Researcher: This site mixes greasy helix surface with charged side chains and an exposed loop backbone, so a binder has to cover carbon without leaving polar groups stranded. The target is a BolA family transcriptional regulator from Pseudomonadota, and the binder is a nanobody, numbered sequentially along its chain.

Target: MTSTLDLIREKLAVLEPEHISLEDDSAAHAGHAGAREGGHYQLTIVSAAFTGLNRVARHRLVYQTLGELMQTRIHALAIQALSPDEL

Starting nanobody: QVQLVESGGGLVQPGGSLRLSCAASGFTSNFIIVAWFRQAPGKEREGVSWLLIIRDSTTYVDSVKDRFTISRHNANNTVYLQMNMLKPEDTAIYYCAAWGRVLVGGGADVYLYWGQGTQVTVSS

A model of the two together, with the target as the first chain:
Amino acid sequence: MTSTLDLIREKLAVLEPEHISLEDDSAAHAGHAGAREGGHYQLTIVSAAFTGLNRVARHRLVYQTLGELMQTRIHALAIQALSPDEL
Amino acid sequence: QVQLVESGGGLVQPGGSLRLSCAASGFTSNFIIVAWFRQAPGKEREGVSWLLIIRDSTTYVDSVKDRFTISRHNANNTVYLQMNMLKPEDTAIYYCAAWGRVLVGGGADVYLYWGQGTQVTVSS
């Protein structure tokens, strides 16, 4: 069985991230509205694809790259998206 | 305004080859990723191949790896998908897609542009 974390990493590979950190934060949010509808994840990703994009655009690029996972597996995704020249 | 127009689809026998073209107009120097997607009857649209412009690097789903090649030709703003060793399961409408930068206050926004699609049918 392929984990949601594995699926997220697979989808984001098209951005060729220089660094990626992904954490399952679901335990901290269990028992609230929408329980068991999907997971809560924290993503830090560094990619040249973000160069020149504002924060909203970077989040949109991530969401679009994840595609259907955003509707089926991911309830909430906190994103820190950086370009290499910002490090 | 960015426009993407696909061509090169058609009917081909199993094992055959096709080359799809995606002609781009507008502000194409702002592209971040150019990609090919496909949608088979009764299935959701799925990504097939991606070209990350800044790295000039390519990514493929496993089912087409070593059979399909995405490339671009900068002089005529065209992206290609060379499809070899075609199988019946490759039958789908193929769409060109591009993520492009659009300048706004505080940096650039990103827009996803789609072509109209071109039919590829692999059948005996």

How do they meet?

Modeller: The binder's CDR2 lies against target residues V14, E16, E18, A48 and A49. Its CDR3 follows the target's T51 to N54 loop and the helix bearing A57, R60, L61 and Q64. All structures and outcomes here come from computation, not measurement.

Researcher: What does G107L do in CDR3?

Modeller: It ranks lower than the start. Glycine only grazes target G52, and leucine finds no stable partner. Binder residues I54, R55 and W99 gain packing, but A108 loses its hydrogen bonds to target G52 and N54, which probably costs more.

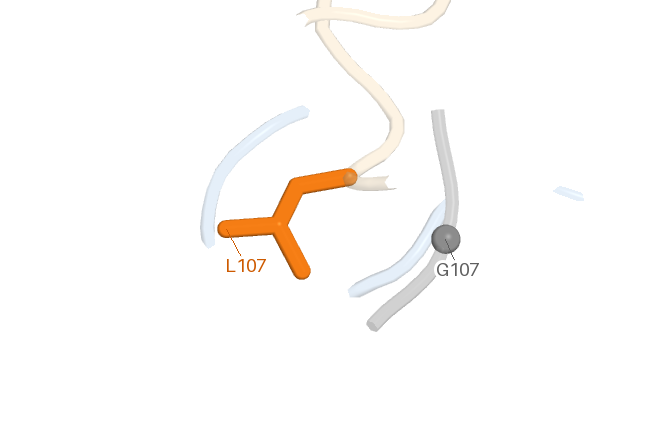
G107L with the old binder overlaid on the new pose and no target residue near enough to draw; close-ups show old side chains gray, new ones orange and target residues blue. Throughout, dashed lines are the polar contacts of just the one model drawn; only those that persist from model to model count as bonds in the text.

Researcher: And W50P, in CDR2?

Modeller: The modelled interface deteriorates sharply. The tryptophan covers target V14, whereas the variant cannot be placed reliably. Proline removes both a broad nonpolar face and a backbone NH, and either loss could matter.

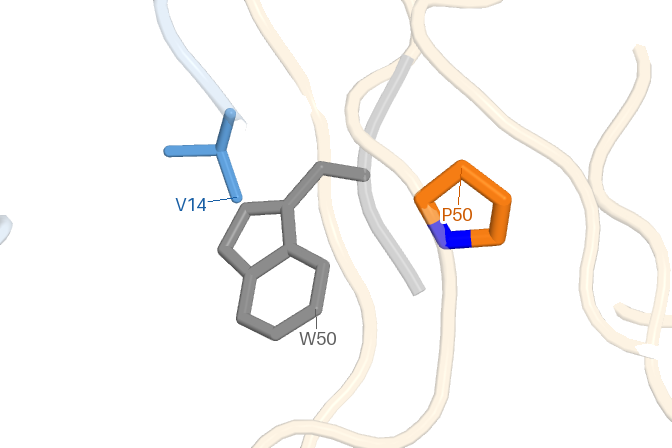
W50P overlaid on the earlier pose, beside target V14.

Researcher: How about W50M/G107I/A108Y?

Modeller: It ranks far lower, with no dependable binding pose. Methionine offers target V14 less surface, and the larger CDR3 residues may crowd the loop where A108 bonds to target G52 and N54. I can't separate those effects.

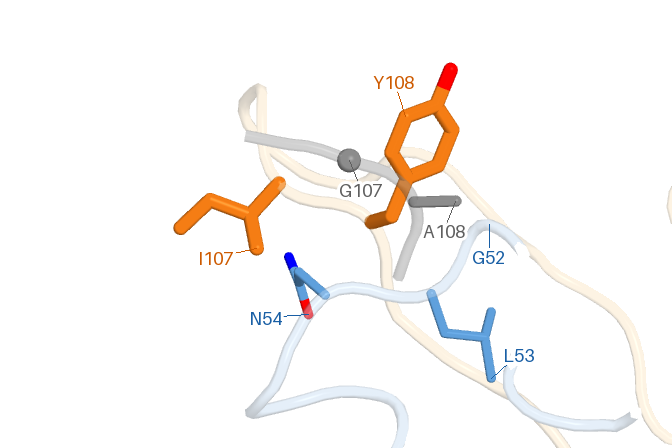
A108Y and G107I with target G52, L53 and N54.

Researcher: What comes of L52R/G107V/D109L?

Modeller: Predicted affinity decreases steeply, and the pose becomes uncertain. Binder L52 rests on target E16 and A49, and D109 forms a salt bridge with target R60. Putting charge at a packing position while removing it from an ion pair may hurt twice, with valine's part unknown.

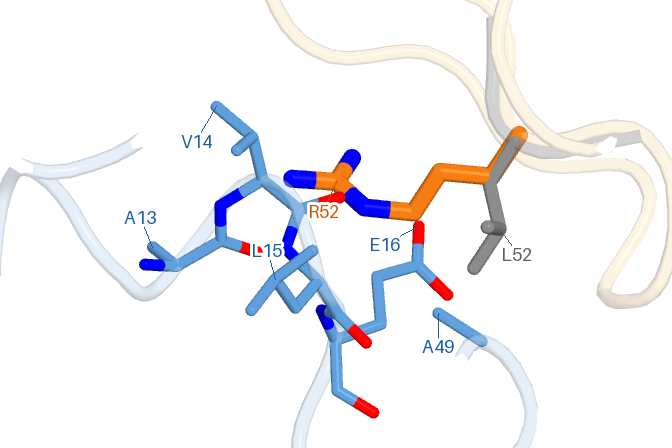
L52R overlaid on the earlier pose, near target E16 and A49.

Researcher: What about S29D/L103P/G107L, across CDR1 and CDR3?

Modeller: The modelled interface improves greatly, making this the current lead. L107 now lies against target G52 and N54, and binder W99 adds packing on target Q64. Positions 29 and 103 make no lasting target contact before or after. Since G107L alone ranks lower, one or both companions must help, perhaps with proline stiffening CDR3 into a shape that seats the leucine.

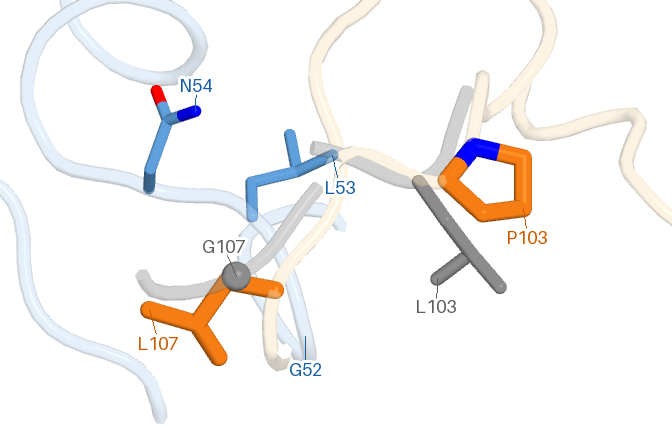
G107L and L103P with target G52, L53 and N54.

Researcher: From that lead, what does P103L/L107G/A108S do?

Modeller: It is computed to be strongly unfavorable. Position 107 loses its packing, and S108 keeps only a backbone bond to target N54. Binder V110 also loses its hydrogen bond to target R60, and L52 its contact with target L15. The loop may be sitting differently, though no single change can be blamed.

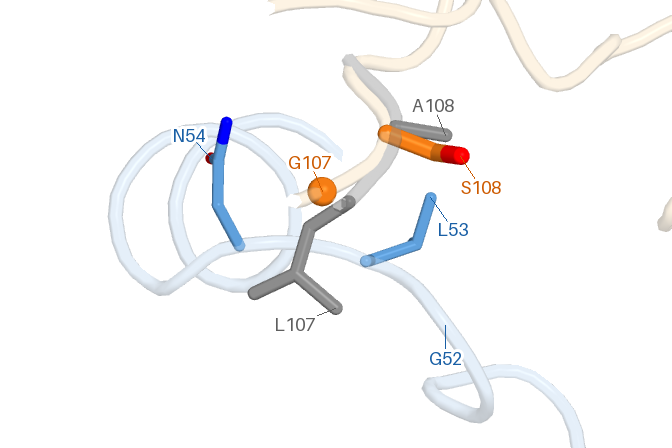
A108S and L107G with target G52, L53 and N54.

Researcher: And R55Q, in CDR2?

Modeller: That is predicted to diminish binding greatly. Arginine pairs with target E18. Glutamine instead hydrogen-bonds to target S47 and the L15 backbone and touches A48, while binder I32 loses target A49 and L53, and V110 loses packing on R60. The new neutral contacts apparently cannot replace a salt bridge that may position the whole binder.

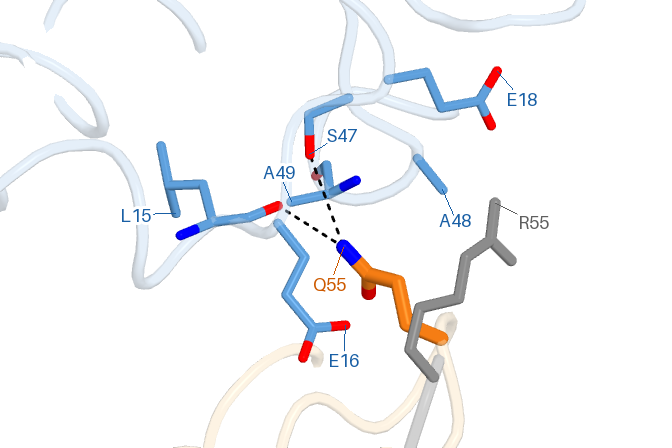
R55Q with target L15, E18, S47 and A48.

Researcher: How does I33V fare, in CDR1?

Modeller: It ranks much lower than the current lead. Isoleucine brushes target L15 and L61, while valine, one carbon shorter, reaches only L15. Such light contacts hardly explain so large a drop.

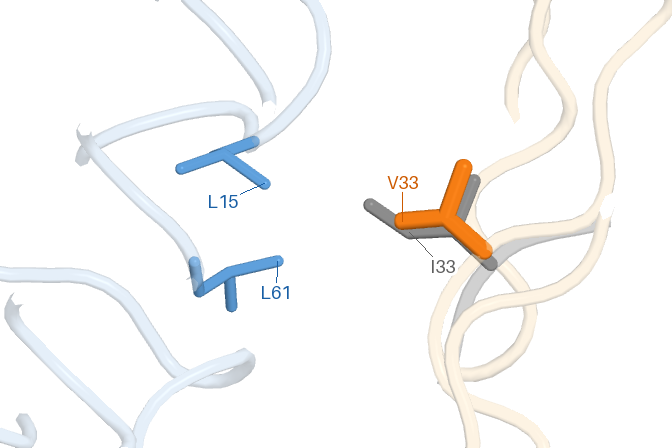
I33V with target L15 and L61.

Researcher: And I33R at the same position?

Modeller: Predicted affinity decreases markedly, and no trustworthy pose emerges. A long, charged side chain probably fits poorly beside the target's nonpolar L15 and L61.

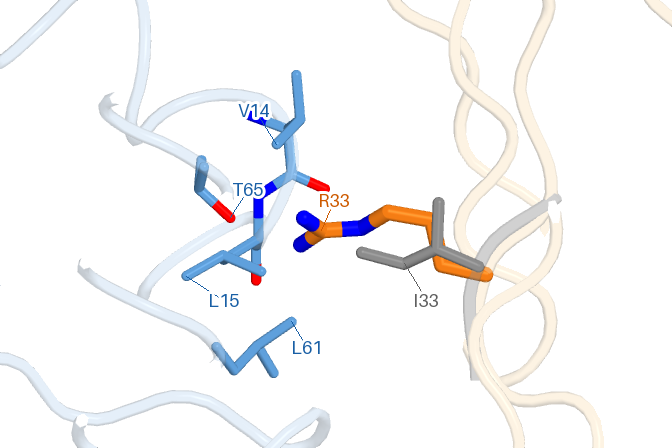
I33R overlaid on the earlier pose, near target V14, L15, L61 and T65.

Researcher: What happens with W50L/L107V/V110Y?

Modeller: The modelled interface deteriorates severely, leaving the placement unresolved. Binder V110 nestles against target A57 and R60, where tyrosine may be too bulky, and the other changes shrink side chains covering target V14 and the G52 loop. Every variant so far lacking W50 fares badly, though only proline isolates that position.

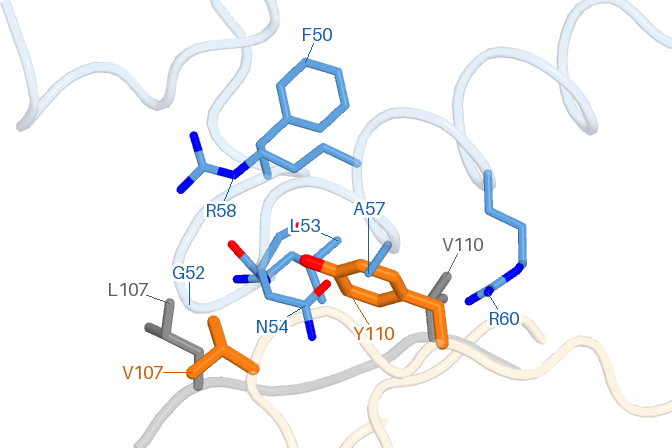
V110Y and L107V overlaid on the earlier pose, near target G52, N54, A57 and R60.

Researcher: How about L52I/T59A/V110Y?

Modeller: This step ranks far lower and has no reliable pose. Isoleucine moves the branch of a side chain lying on target L15 and E16, and alanine trims one touching V14. Tyrosine at 110 is again a suspect, but never appears alone.

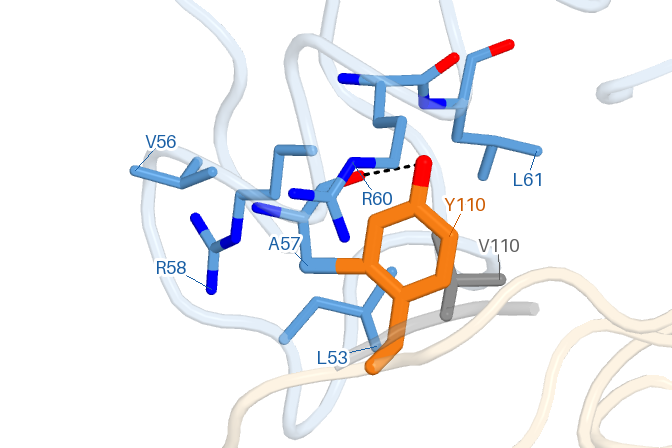
V110Y with target A57, R60 and L61.

Researcher: What does D109Y do by itself?

Modeller: It is predicted to diminish binding substantially, and the complex is no longer modelled with confidence. Tyrosine cannot supply the negative charge that aspartate offers target R60. With D109L also in a poorly ranked variant, that salt bridge looks important.

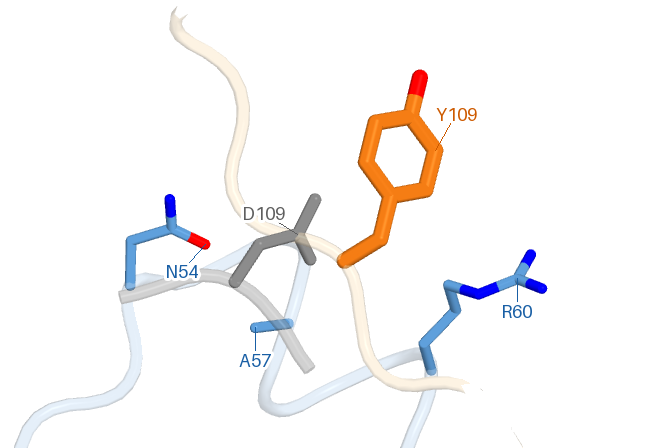
D109Y with target N54, A57 and R60.

Researcher: And L52I/S57Y/T59M, all in CDR2?

Modeller: The combination is computed to be highly unfavorable, with no settled pose. Binder S57 hydrogen-bonds to target E16, while L52 and T59 cover the stretch from V14 to E16. Larger residues at 57 and 59 may push this close-fitting surface away, though L52I could contribute.

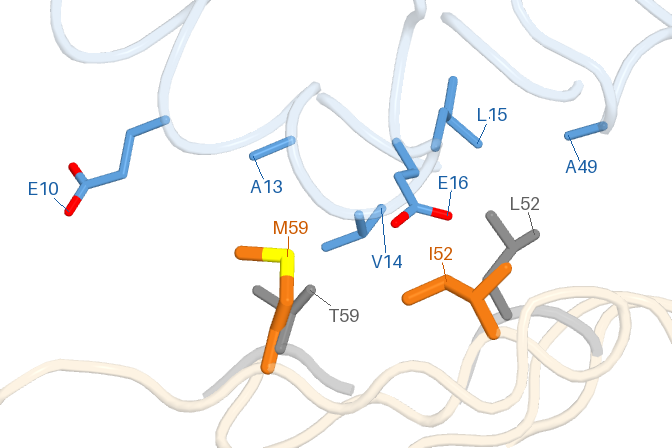
L52I and T59M with target V14, L15, E16 and A49.

Researcher: What about G100K/V104T/L107G in CDR3?

Modeller: Predicted affinity is essentially unchanged, so the current lead stays. Position 100 has no steady partner either way, and T104 just reaches target N54. Glycine at 107 only skims target G52 and N54, but binder A108 gains packing on L53, which may compensate. Leucine at 107 therefore seems dispensable in this setting, where D29 and P103 remain.

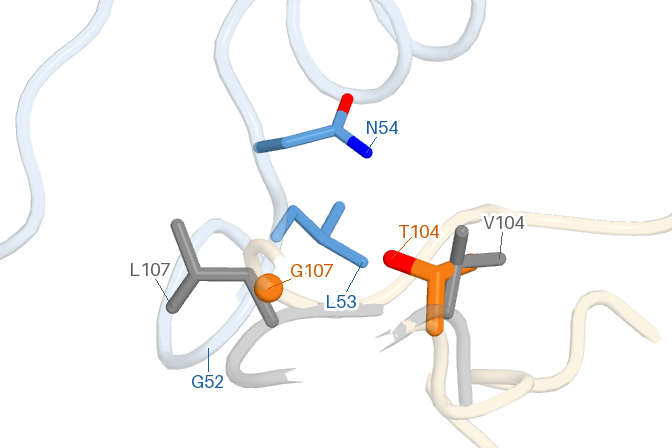
L107G and V104T with target G52, L53 and N54.

Researcher: How does I33L fare?

Modeller: It ranks higher and becomes the current lead. The light contacts shift from target L15 and L61 to V14 and L15. Leucine keeps isoleucine's size and nonpolar character but branches farther from the backbone. Given the valine and arginine results, I infer a preference for that size and shape, though the contacts alone say little.

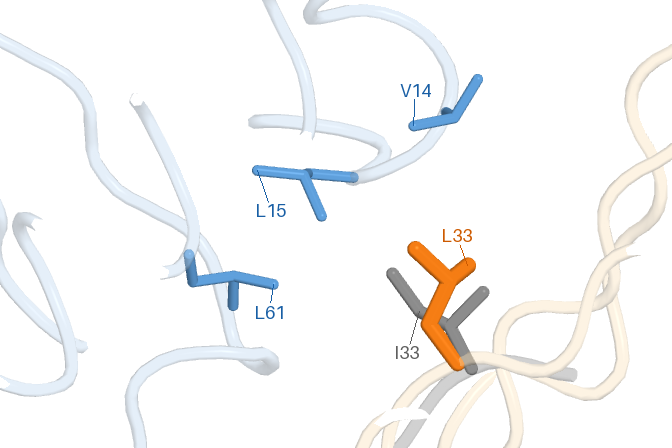
I33L with target V14, L15 and L61.

Researcher: On that background, what does I54L/L107S/L112H do?

Modeller: The modelled interface deteriorates badly, and the pose is in doubt. Binder I54 sits on target A48, L107 on G52 and N54, and L112 on Q64. Reshaping one nonpolar contact and making two more polar may loosen several points at once.

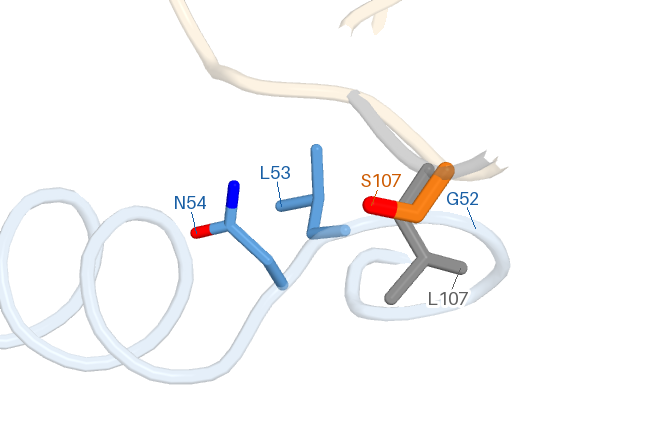
L107S with target G52, L53 and N54.

Researcher: And L33E/T59L/A108N?

Modeller: Predicted affinity decreases greatly, with no credible placement. Glutamate brings charge beside target V14 and L15, leucine enlarges a contact with V14, and asparagine adds bulk where the binder's backbone meets target G52 and N54. Any of these could be responsible.

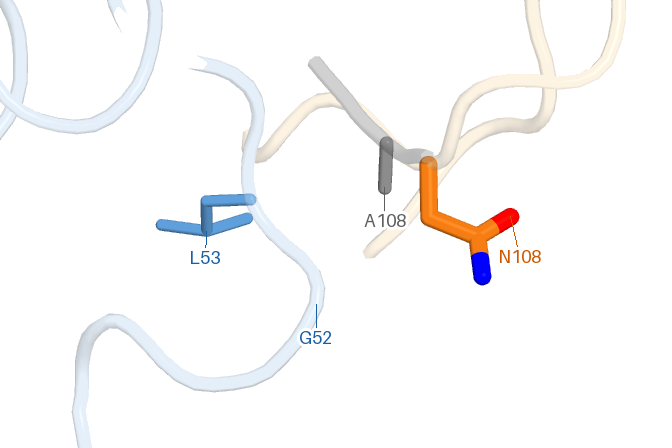
A108N overlaid on the earlier pose, near target G52 and L53.

Researcher: Which design comes out best overall?

Modeller: The one carrying S29D/I33L/L103P/G107L. It ranks far higher than the start, and its interface is predicted with confidence.

Final nanobody: QVQLVESGGGLVQPGGSLRLSCAASGFTDNFILVAWFRQAPGKEREGVSWLLIIRDSTTYVDSVKDRFTISRHNANNTVYLQMNMLKPEDTAIYYCAAWGRVPVGGLADVYLYWGQGTQVTVSS

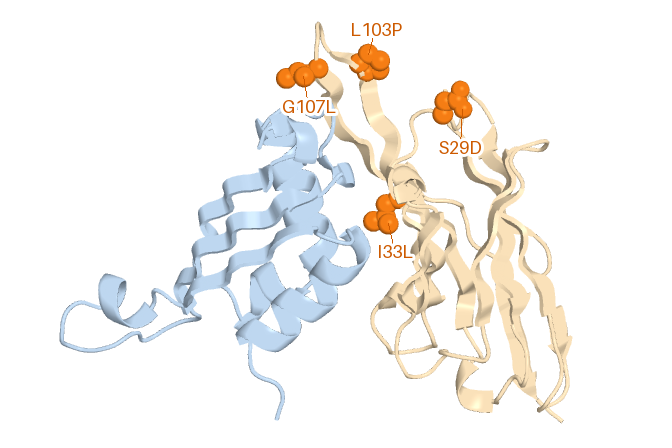
The whole final complex, target pale blue and binder pale orange, with side chains that differ from the start as orange spheres.

Researcher: So what does this target want from a binder?

Modeller: The predictions favor two charge pairs, binder R55 with target E18 and binder D109 with target R60, along with W50 over target V14 and a leucine at 33. Single changes support each of these.

The remaining contacts are less directly tested. Binder I32, L52, I54, T59 and V110 provide close packing, W99 and L112 cover the helix around target Q64, and S57 and R101 hydrogen-bond to target E16 and the T51 backbone. A small A108 appears to suit backbone pairing with target G52 and N54. Leucine at 107 is favored only in company with D29 and P103, which may act indirectly.

The predictions argue against neutralizing either salt bridge, replacing W50, or putting a shorter or charged residue at 33. More tentatively, they disfavor extra bulk at 57, 59, 108 and 110.